The target was a putative pterin-4-alpha-carbinolamine dehydratase from an Actinomycetota bacterium.

Target sequence: MRYTPLDDEAARALPQLADWNIGDGSISREFQLRSFAVIADFVRDVISASDRLDHHPDIDIRYPNRVFIRVTTHAVGGLSTHDVELATEIDSISRRV

Starting minibinder sequence: GEEEEEDEEDYFRIRFRFPGKPPLTFKLPRNSLFFQEYDFDEFLEEMLREMEEKYGDLDEEFKEEFEELKKEFEEELKEYEEEKRQ

Predicted starting complex, target first:
């Protein structure tokens, strides 16, 4: 197994996930952006980071300016340290756009 | 290494939700890397085709909003391709 599993309780203790909702083996966050145009920047950068990390989220684009992101590791039936790594990167992206 | 459930799910999802319209869901290859196997331009064109097919005959407002969305994504793709070449 190439993933290091992380149960939901352990994930809730991580400061990196303070802004994420944690439950049922997944983490999620809704981002409210400045405008619809910023969504394109955000999604492009999230996809690029996901490809680099080889770990991809579900992306739900909600017109006009919200994006809901959900991350899980199906290989372990829940969360892994890869979910934390991706979430941290997505948070960083949201601050830049 | 051993393949896990994530490898058996070769796709991730992008969904679009517009007020008053049914949501659209696109499954994208997880391991394809958009920019090697599945051109981002081709993804945008496919997305436009499906949205126009499903919504285009119903609402001129949708067409105006979607053309704006398309412009924004095309501009971002041009910037990405230029950065990639550097």
């Amino acid at each position: 197994m190439r993933y290091t599993p992380l149960d939901d309780e352990a994930a809730r203790a991580l400061p990196q996930l303070a802004d994420w909702n944690i439950g049922d083996g997944s983490i999620s966050r809704e981002f409210q952006l400045r405008s619809f145009a910023v969504i394109a920047d955000f999604v492009r950068d999230v996809i690029s980071a996901s490809d680099r990390l080889d770990h991809h989220p579900d992306i739900d684009i909600r017109y006009p300016n919200r994006v809901f992101i959900r991350v899980t590791t199906h290989a372990v039936g829940g969360l892994s340290t890869h979910d934390v790594e991706l979430a941290t990167e997505i948070d960083s992206i949201s601050r830049r756009v | 290494g051993e393949e896990e459930e994530e490898d058996e799910e070769d796709y991730f999802r992008i969904r679009f939700r517009f007020p008053g319209k049914p949501p659209l869901t696109f499954k994208l290859p997880r391991n394809s890397l958009f920019f090697q196997e599945y051109d981002f331009d081709e993804f945008l064109e496919e997305m436009l085709r499906e949205m126009e097919e499903k919504y285009g005959d119903l609402d001129e407002e949708f067409k105006e909003e979607f053309e704006e969305l398309k412009k924004e994504f095309e501009e971002e793709l041009k910037e990405y391709e230029e950065e990639k070449r550097q």

Every structure and effect described here was predicted by computation, and none rests on a binding measurement.

## Variant 1: Glu83Gln

Glu83, in the binder's third helix, had no steady contact with the target. Swapping it for glutamine left predicted affinity about the same. Gln83 made no lasting contact either, so the lost charge probably lay too far away to matter. The starting design remained the template.

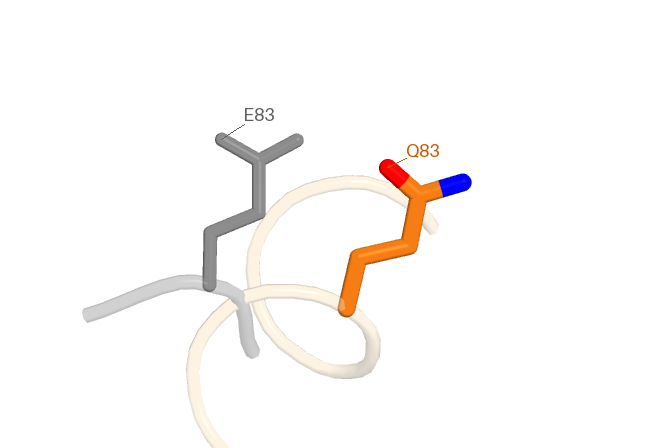
Glu83Gln, with no target residue near enough to draw; close-ups show old side chains in gray, new ones in orange and target residues in blue. These views use one predicted model apiece and draw its polar contacts as dashes; the discussion ignores those that don't recur across predictions.

## Variant 2: Asn31Gly and Leu69Phe

The binder's loop residue Asn31 had no steady contact, while Leu69 in the third helix rested against target Phe36. Together the swaps were predicted to strengthen binding, and this variant became the template.

Gly31 formed a backbone hydrogen bond to target Asp51, and Phe69 reached target Ile39 and Ala40 as well as Phe36. Glycine may have let the loop bend toward the target, and the larger ring may have covered the hydrophobic helix face better, but neither swap was tested alone.

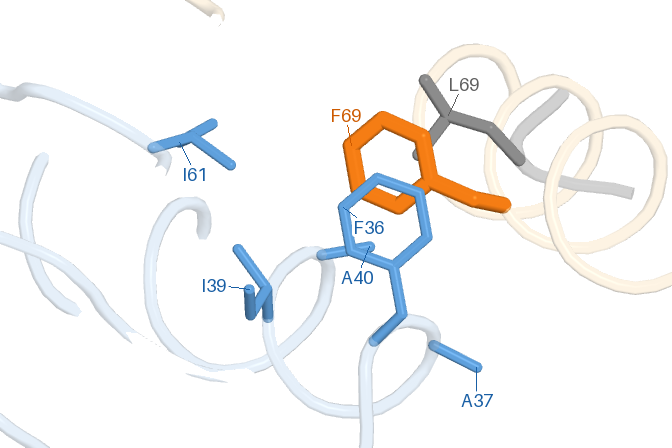
Leu69Phe beside target Phe36, Ala37, Ile39, Ala40 and Ile61.

## Variant 3: Phe16Leu and Lys84Leu

Phe16, on the binder's first strand, lay against target Ile61, and Lys84 in the third helix was clear of the interface. The predicted effect was negative, so neither swap was kept. Leu16 still touched Ile61, and Leu84 touched nothing steadily. The contacts did not explain the drop, though leucine may have filled the space less fully than the ring.

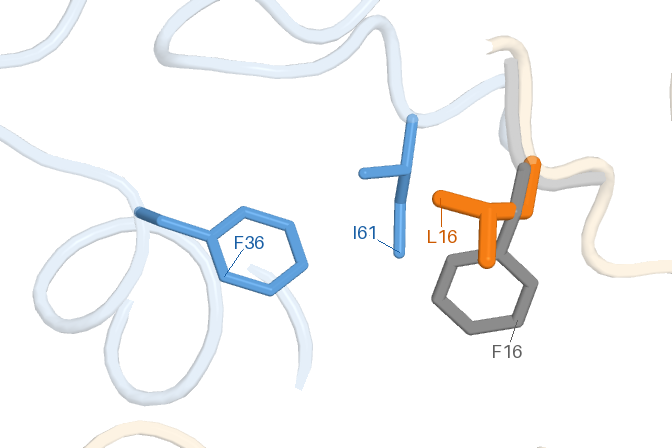
Phe16Leu with target Phe36 and Ile61.

## Variant 4: Glu72Leu and Glu76Trp

In the binder's third helix, Glu72 touched target Ala40 and Glu76 formed a salt bridge with target Arg44. Both sat near the like charge of target Asp41. Predicted affinity hardly moved, and the template stayed.

Leu72 only grazed target Tyr63, while Trp76 lay against target Ala37 and Ala40 and hydrogen-bonded to Asp41. Binder Arg17 stopped packing against target Asp60. New packing and reduced repulsion may have offset the lost salt bridge.

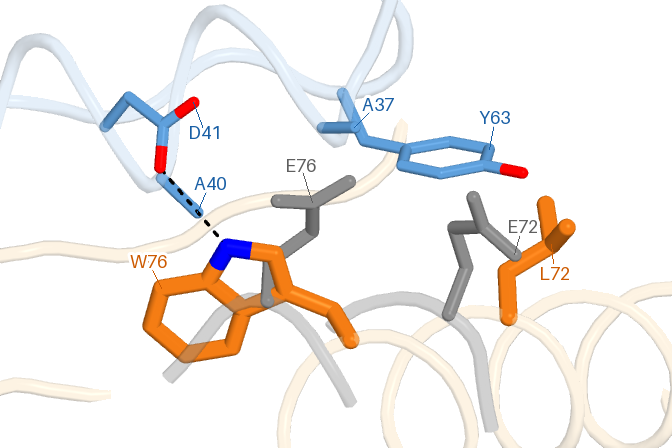
Glu76Trp and Glu72Leu with target Ala37, Ala40, Asp41 and Tyr63.

## Variant 5: Arg17Gln and Phe18Tyr

Binder Arg17 paired its backbone with target Ile61 and Tyr63 and formed a salt bridge with Asp60, close to the target's positive Arg62. Phe18, in the following loop, leaned on Tyr63. The predicted effect was neutral, and the swaps were dropped.

Gln17 kept the backbone bonds and hydrogen-bonded to Asp60, and Tyr18 stayed on Tyr63, although binder Ile14 lost touch with target Ile59. Glutamine gave up an attraction and a repulsion together, which may have cancelled out.

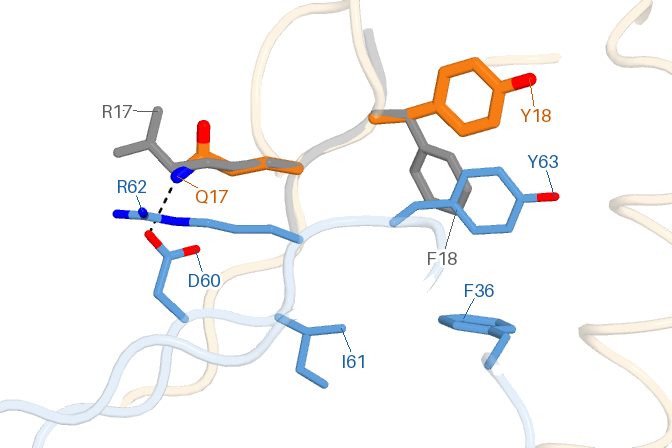
Arg17Gln and Phe18Tyr with target Phe36, Asp60, Ile61, Arg62 and Tyr63.

## Variant 6: Arg13Ala and Phe62Glu

Arg13, on the binder's first strand, had a salt bridge to target Asp58 and a backbone pairing with Ile59. Phe62 in the third helix touched target Tyr63. Predicted binding was essentially unchanged, as was the template.

Ala13 kept the pairing and gained a backbone hydrogen bond to Asp58. Glu62 had no steady contact, and binder Phe34 gained a backbone hydrogen bond to target Asp51. Strand pairing needs no particular side chain, which may be why alanine was tolerated.

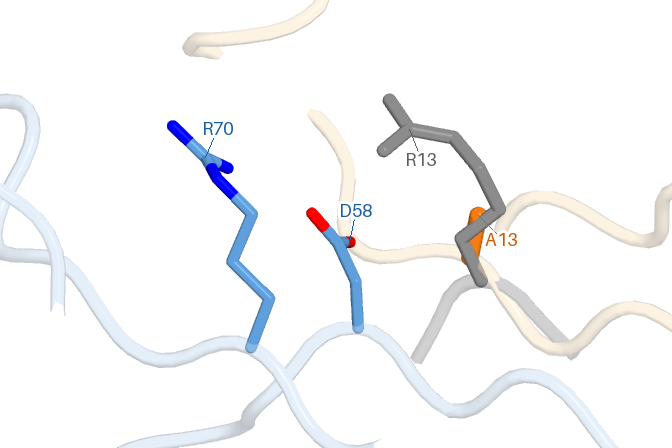
Arg13Ala with target Asp58 and Arg70.

## Variant 7: Phe16Ile and Glu76Ser

Binder Phe16 touched target Ile61, and Glu76 held its salt bridge to target Arg44, near Asp41. This pair was predicted to weaken binding and was discarded.

Ile16 still met Ile61, and Ser76 touched Arg44 with a backbone hydrogen bond but no salt bridge. Variant 4 had lost that bridge without net cost, whereas variant 3 had also removed the ring at 16 and suffered, making position 16 the likelier cause.

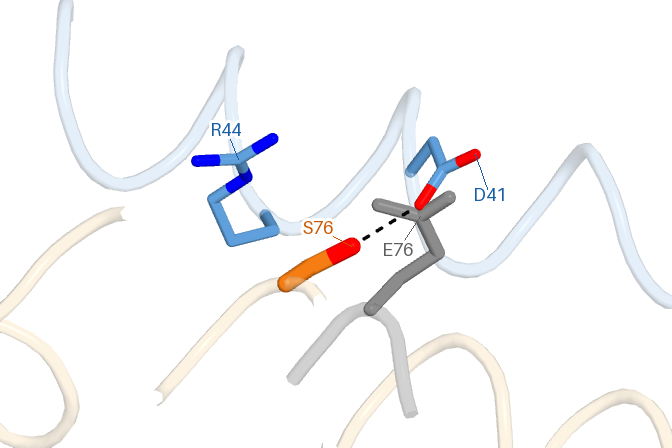
Glu76Ser with target Asp41 and Arg44.

## Variant 8: Tyr80Leu

Tyr80, late in the binder's third helix, only brushed target Arg44. With leucine there, predicted affinity stayed level, and the template was retained. Leu80 had no steady contact, suggesting that the glancing touch had contributed little.

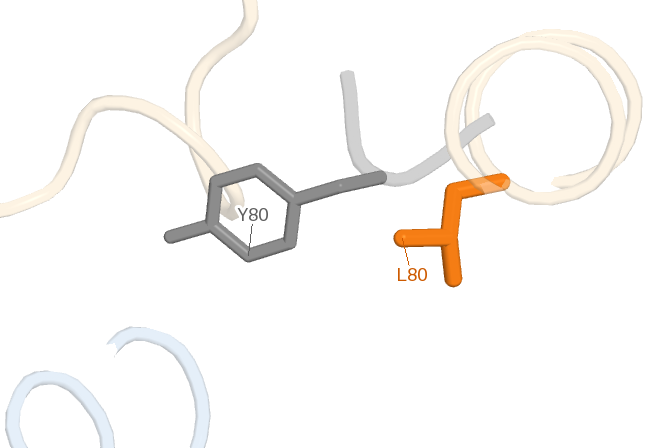
Tyr80Leu, with no target residue close enough to draw.

## Variant 9: Asp7Asn and Glu9Leu

In the binder's first helix, Asp7 had no steady contact and Glu9 touched target His74. The swaps made no appreciable predicted difference and were not kept. Neither new residue engaged the target, so the His74 contact appeared dispensable.

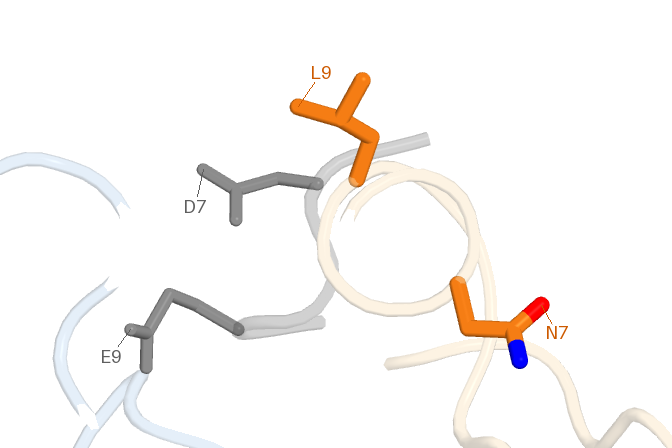
Glu9Leu and Asp7Asn, with no target residue within drawing range.

## Variant 10: Phe62Ile and Glu68Ile

In the binder's third helix, Phe62 lay on target Tyr63 and Glu68 grazed target Ala37. Predicted affinity was lower, and the template stood.

Ile62 and Ile68 only skimmed those same partners. Lost packing at 62 was an incomplete explanation, since variant 6 had given it up without net harm. Beta-branched isoleucines suit helices less well, which may have contributed.

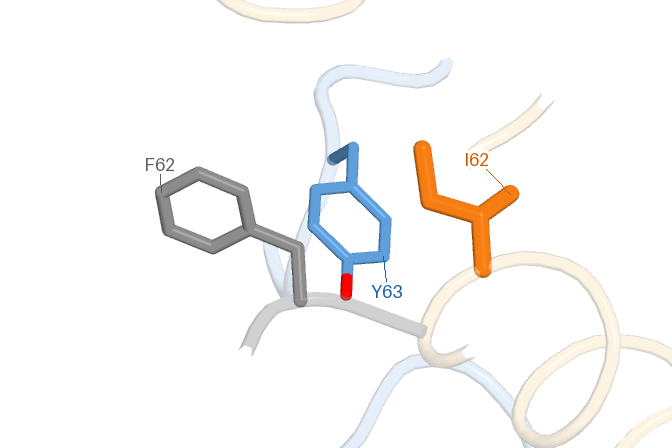
Phe62Ile with target Tyr63.

## Variant 11: Glu8Arg and Pro19Glu

Glu8 in the binder's first helix lightly touched target His74, and the loop residue Pro19 rested on target Tyr63. The predicted effect was positive, and both swaps entered the template.

Neither Arg8 nor Glu19 made a steady contact, and binder Arg17 stopped packing against target Asp60. The contacts did not account for the gain, and the two swaps were not separated.

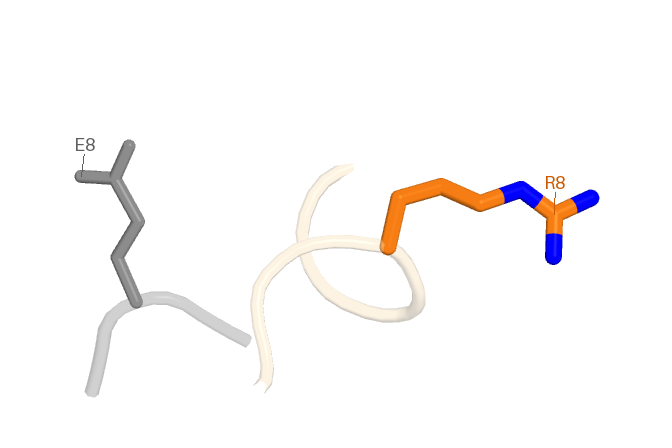
Glu8Arg, with no target residue near enough to be shown.

## Variant 12: Arg30Lys

The binder's loop residue Arg30 sat against target His56. Lysine was predicted to strengthen binding and was carried forward in the template.

Lys30 kept the charge and the His56 contact, while binder Phe73 gained packing against target Ile47. The slimmer side chain may have let the third helix settle closer, an indirect effect.

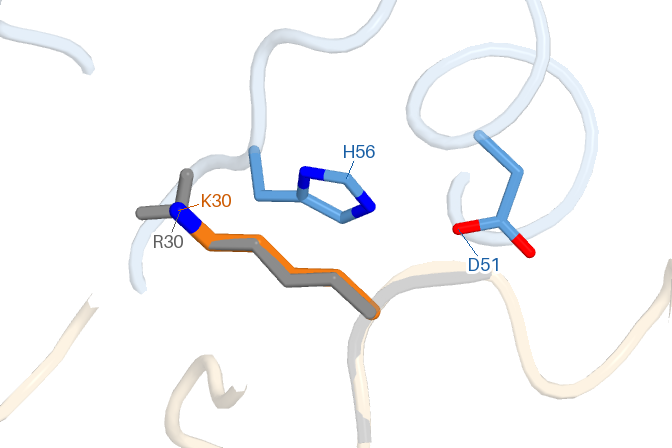
Arg30Lys with target Asp51 and His56.

## Variant 13: Phe16Ile and Glu75Lys

In this template, binder Phe16 touched target Phe36, Ile61 and Tyr63, while Glu75 in the third helix had no steady partner. The variant had lower predicted affinity and was set aside.

Ile16 reached only Ile61, and Lys75 made no lasting contact. Binder Phe62 and Phe66 lost target Phe36, and binder Glu65 lost its hydrogen bond to Tyr63. The ring at 16 seemed to support a wider aromatic cluster.

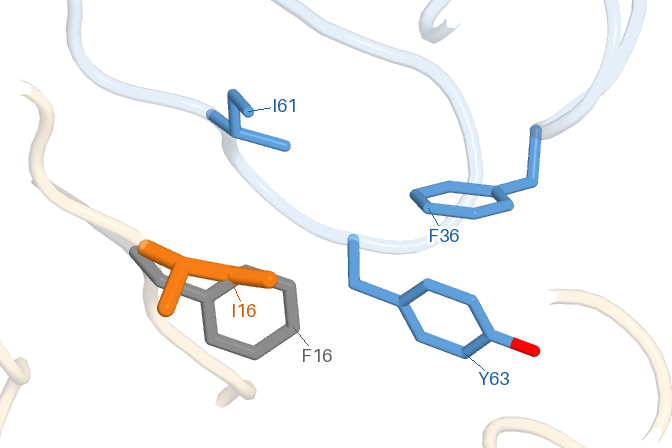
Phe16Ile with target Phe36, Ile61 and Tyr63.

## Variant 14: Phe34Tyr and Phe62Gln

The binder's loop residue Phe34 lay against target Asp51, and Phe62 touched target Phe36 and Tyr63. The predicted effect was strongly negative, leaving the template as it was.

Tyr34 added a backbone hydrogen bond to Asp51 and touched target Arg52, but Gln62 had no steady contact. Binder Leu33 left target Ser48, and binder Glu72 and Phe73 lost backbone hydrogen bonds to Arg44, despite small packing gains elsewhere. Position 62 had tolerated glutamate in variant 6, so its ring may have mattered more once it also reached Phe36.

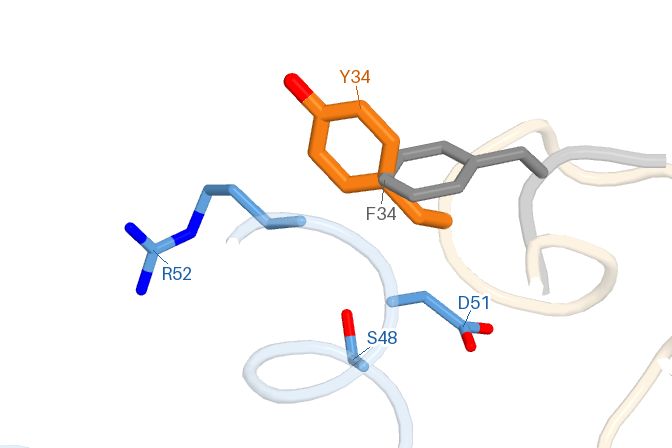
Phe34Tyr with target Ser48, Asp51 and Arg52.

## Variant 15: Glu72His and Phe73Leu

Binder Glu72 touched target Ala37 near Asp41, and Phe73 spanned target Ala40, Arg44 and Ile47. Both had backbone hydrogen bonds to Arg44. Predicted affinity fell sharply, and neither swap was adopted.

His72 kept Ala37 and hydrogen-bonded to Asp41, but Leu73 touched only Arg44, and both backbone bonds were gone. As variant 4 had tolerated a change at 72, the lost reach of the ring at 73 was the likelier cause.

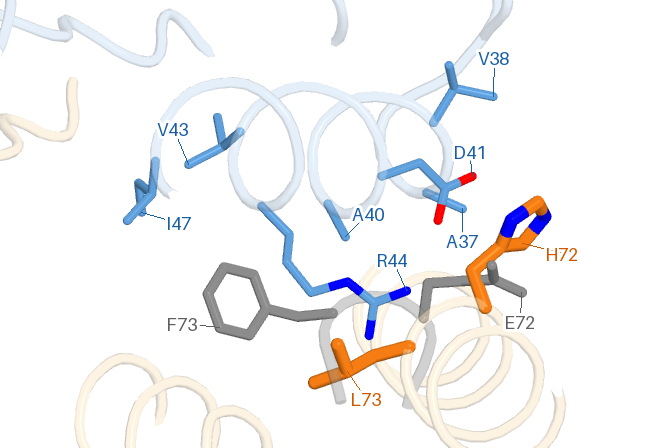
Glu72His and Phe73Leu with target Ala37, Ala40, Asp41, Arg44 and Ile47, among others.

## Variant 16: Phe66Leu

Phe66, in the binder's third helix, rested against target Phe36. This swap was predicted to weaken binding greatly, and the template was kept.

Leu66 made no steady contact, binder Phe62 lost target Phe36 and Tyr63, and binder Leu33 lost Ser48. New contacts, including binder Phe73 on Phe36 and an Arg13 salt bridge to target Asp58, did not compensate. Leucine was probably too short to hold the aromatic cluster together.

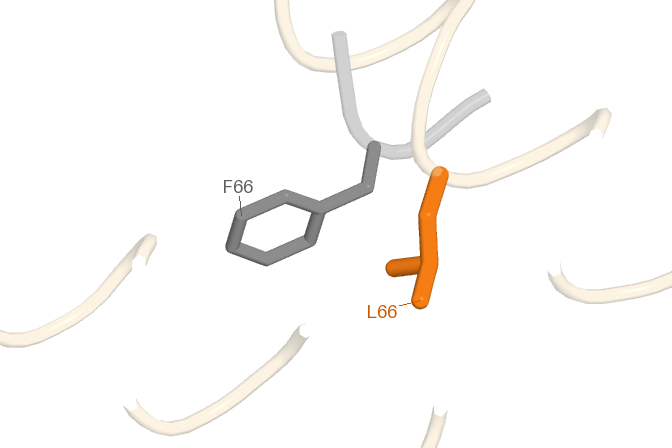
Phe66Leu, with no target residue close enough to appear.

## Variant 17: Phe16Ile

Binder Phe16, which contacted target Phe36, Ile61 and Tyr63, was swapped on its own. Predicted affinity was much lower, so phenylalanine stayed.

Ile16 retained only Ile61, and the binder shifted. Its Phe66 lost target Phe36 and its Phe69 lost Ile39, though its Phe40 met target Arg44. This isolated Phe16Ile as harmful in the predictions, probably because a smaller aliphatic side chain could not bridge the target's strand and helix.

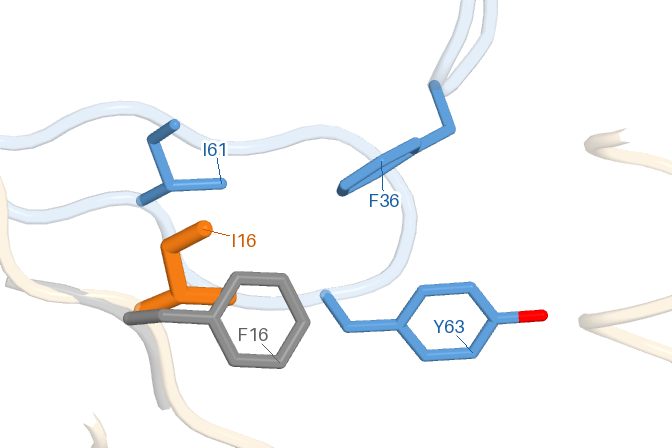
Phe16Ile beside target Phe36, Ile61 and Tyr63.

## Variant 18: Phe34Tyr

Binder Phe34, lying against target Asp51, was replaced with tyrosine alone. The predicted effect was negative, and the swap was not retained.

Tyr34 again gained the Asp51 backbone bond and the Arg52 contact, but the binder moved. Its Ile14 and Phe40 picked up contacts, while its Leu33 lost target Ser48 and its Phe62 lost Phe36 and Tyr63. Accommodating the hydroxyl may have displaced better packing. The drop was smaller than in variant 14, suggesting that Phe62Gln had added to that loss.

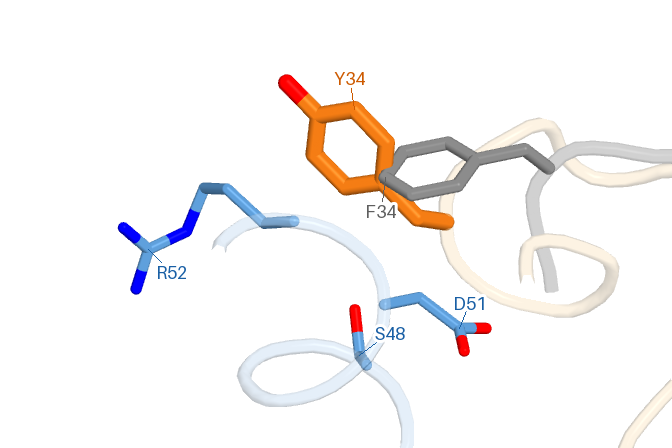
Phe34Tyr beside target Ser48, Asp51 and Arg52.

## The final design and what the target favored

Variant 12 was the best design, carrying Glu8Arg, Pro19Glu, Arg30Lys, Asn31Gly and Leu69Phe. Its predicted affinity was far higher than that of the start, and its interface was modelled with confidence.

Final sequence: GEEEEEDREDYFRIRFRFEGKPPLTFKLPKGSLFFQEYDFDEFLEEMLREMEEKYGDLDEEFKEEFEEFKKEFEEELKEYEEEKRQ

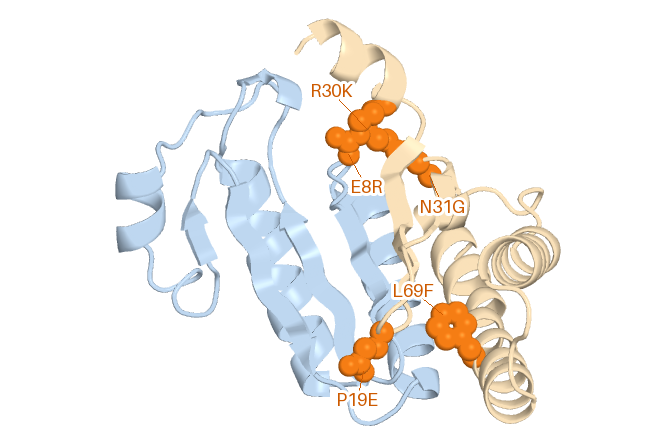
The final complex, with the target in pale blue, the binder in pale orange and side chains that differ from the start as orange spheres.

The predictions favored a binder strand, residues 13 to 17, paired through its backbone with target Ile59, Ile61 and Tyr63. Side chains could vary at 13 and 17, but position 16 needed its ring. Phenylalanines at binder 16 and 66, around target Phe36, had the clearest support. Those at 62, 69 and 73, which extended the packing from target Tyr63 to Ile39, Ala40 and Ile47, were supported only by paired swaps, and less consistently at 62.

In the binder's loop, the predictions preferred lysine to arginine at 30, beside target His56, and phenylalanine to tyrosine at 34. Backbone hydrogen bonds from Gly31 through Leu33 held target Asp51. Individual salt bridges and peripheral contacts appeared replaceable. The changes to avoid were shrinking the central aromatic side chains and gaining a local hydrogen bond at the expense of the surrounding packing.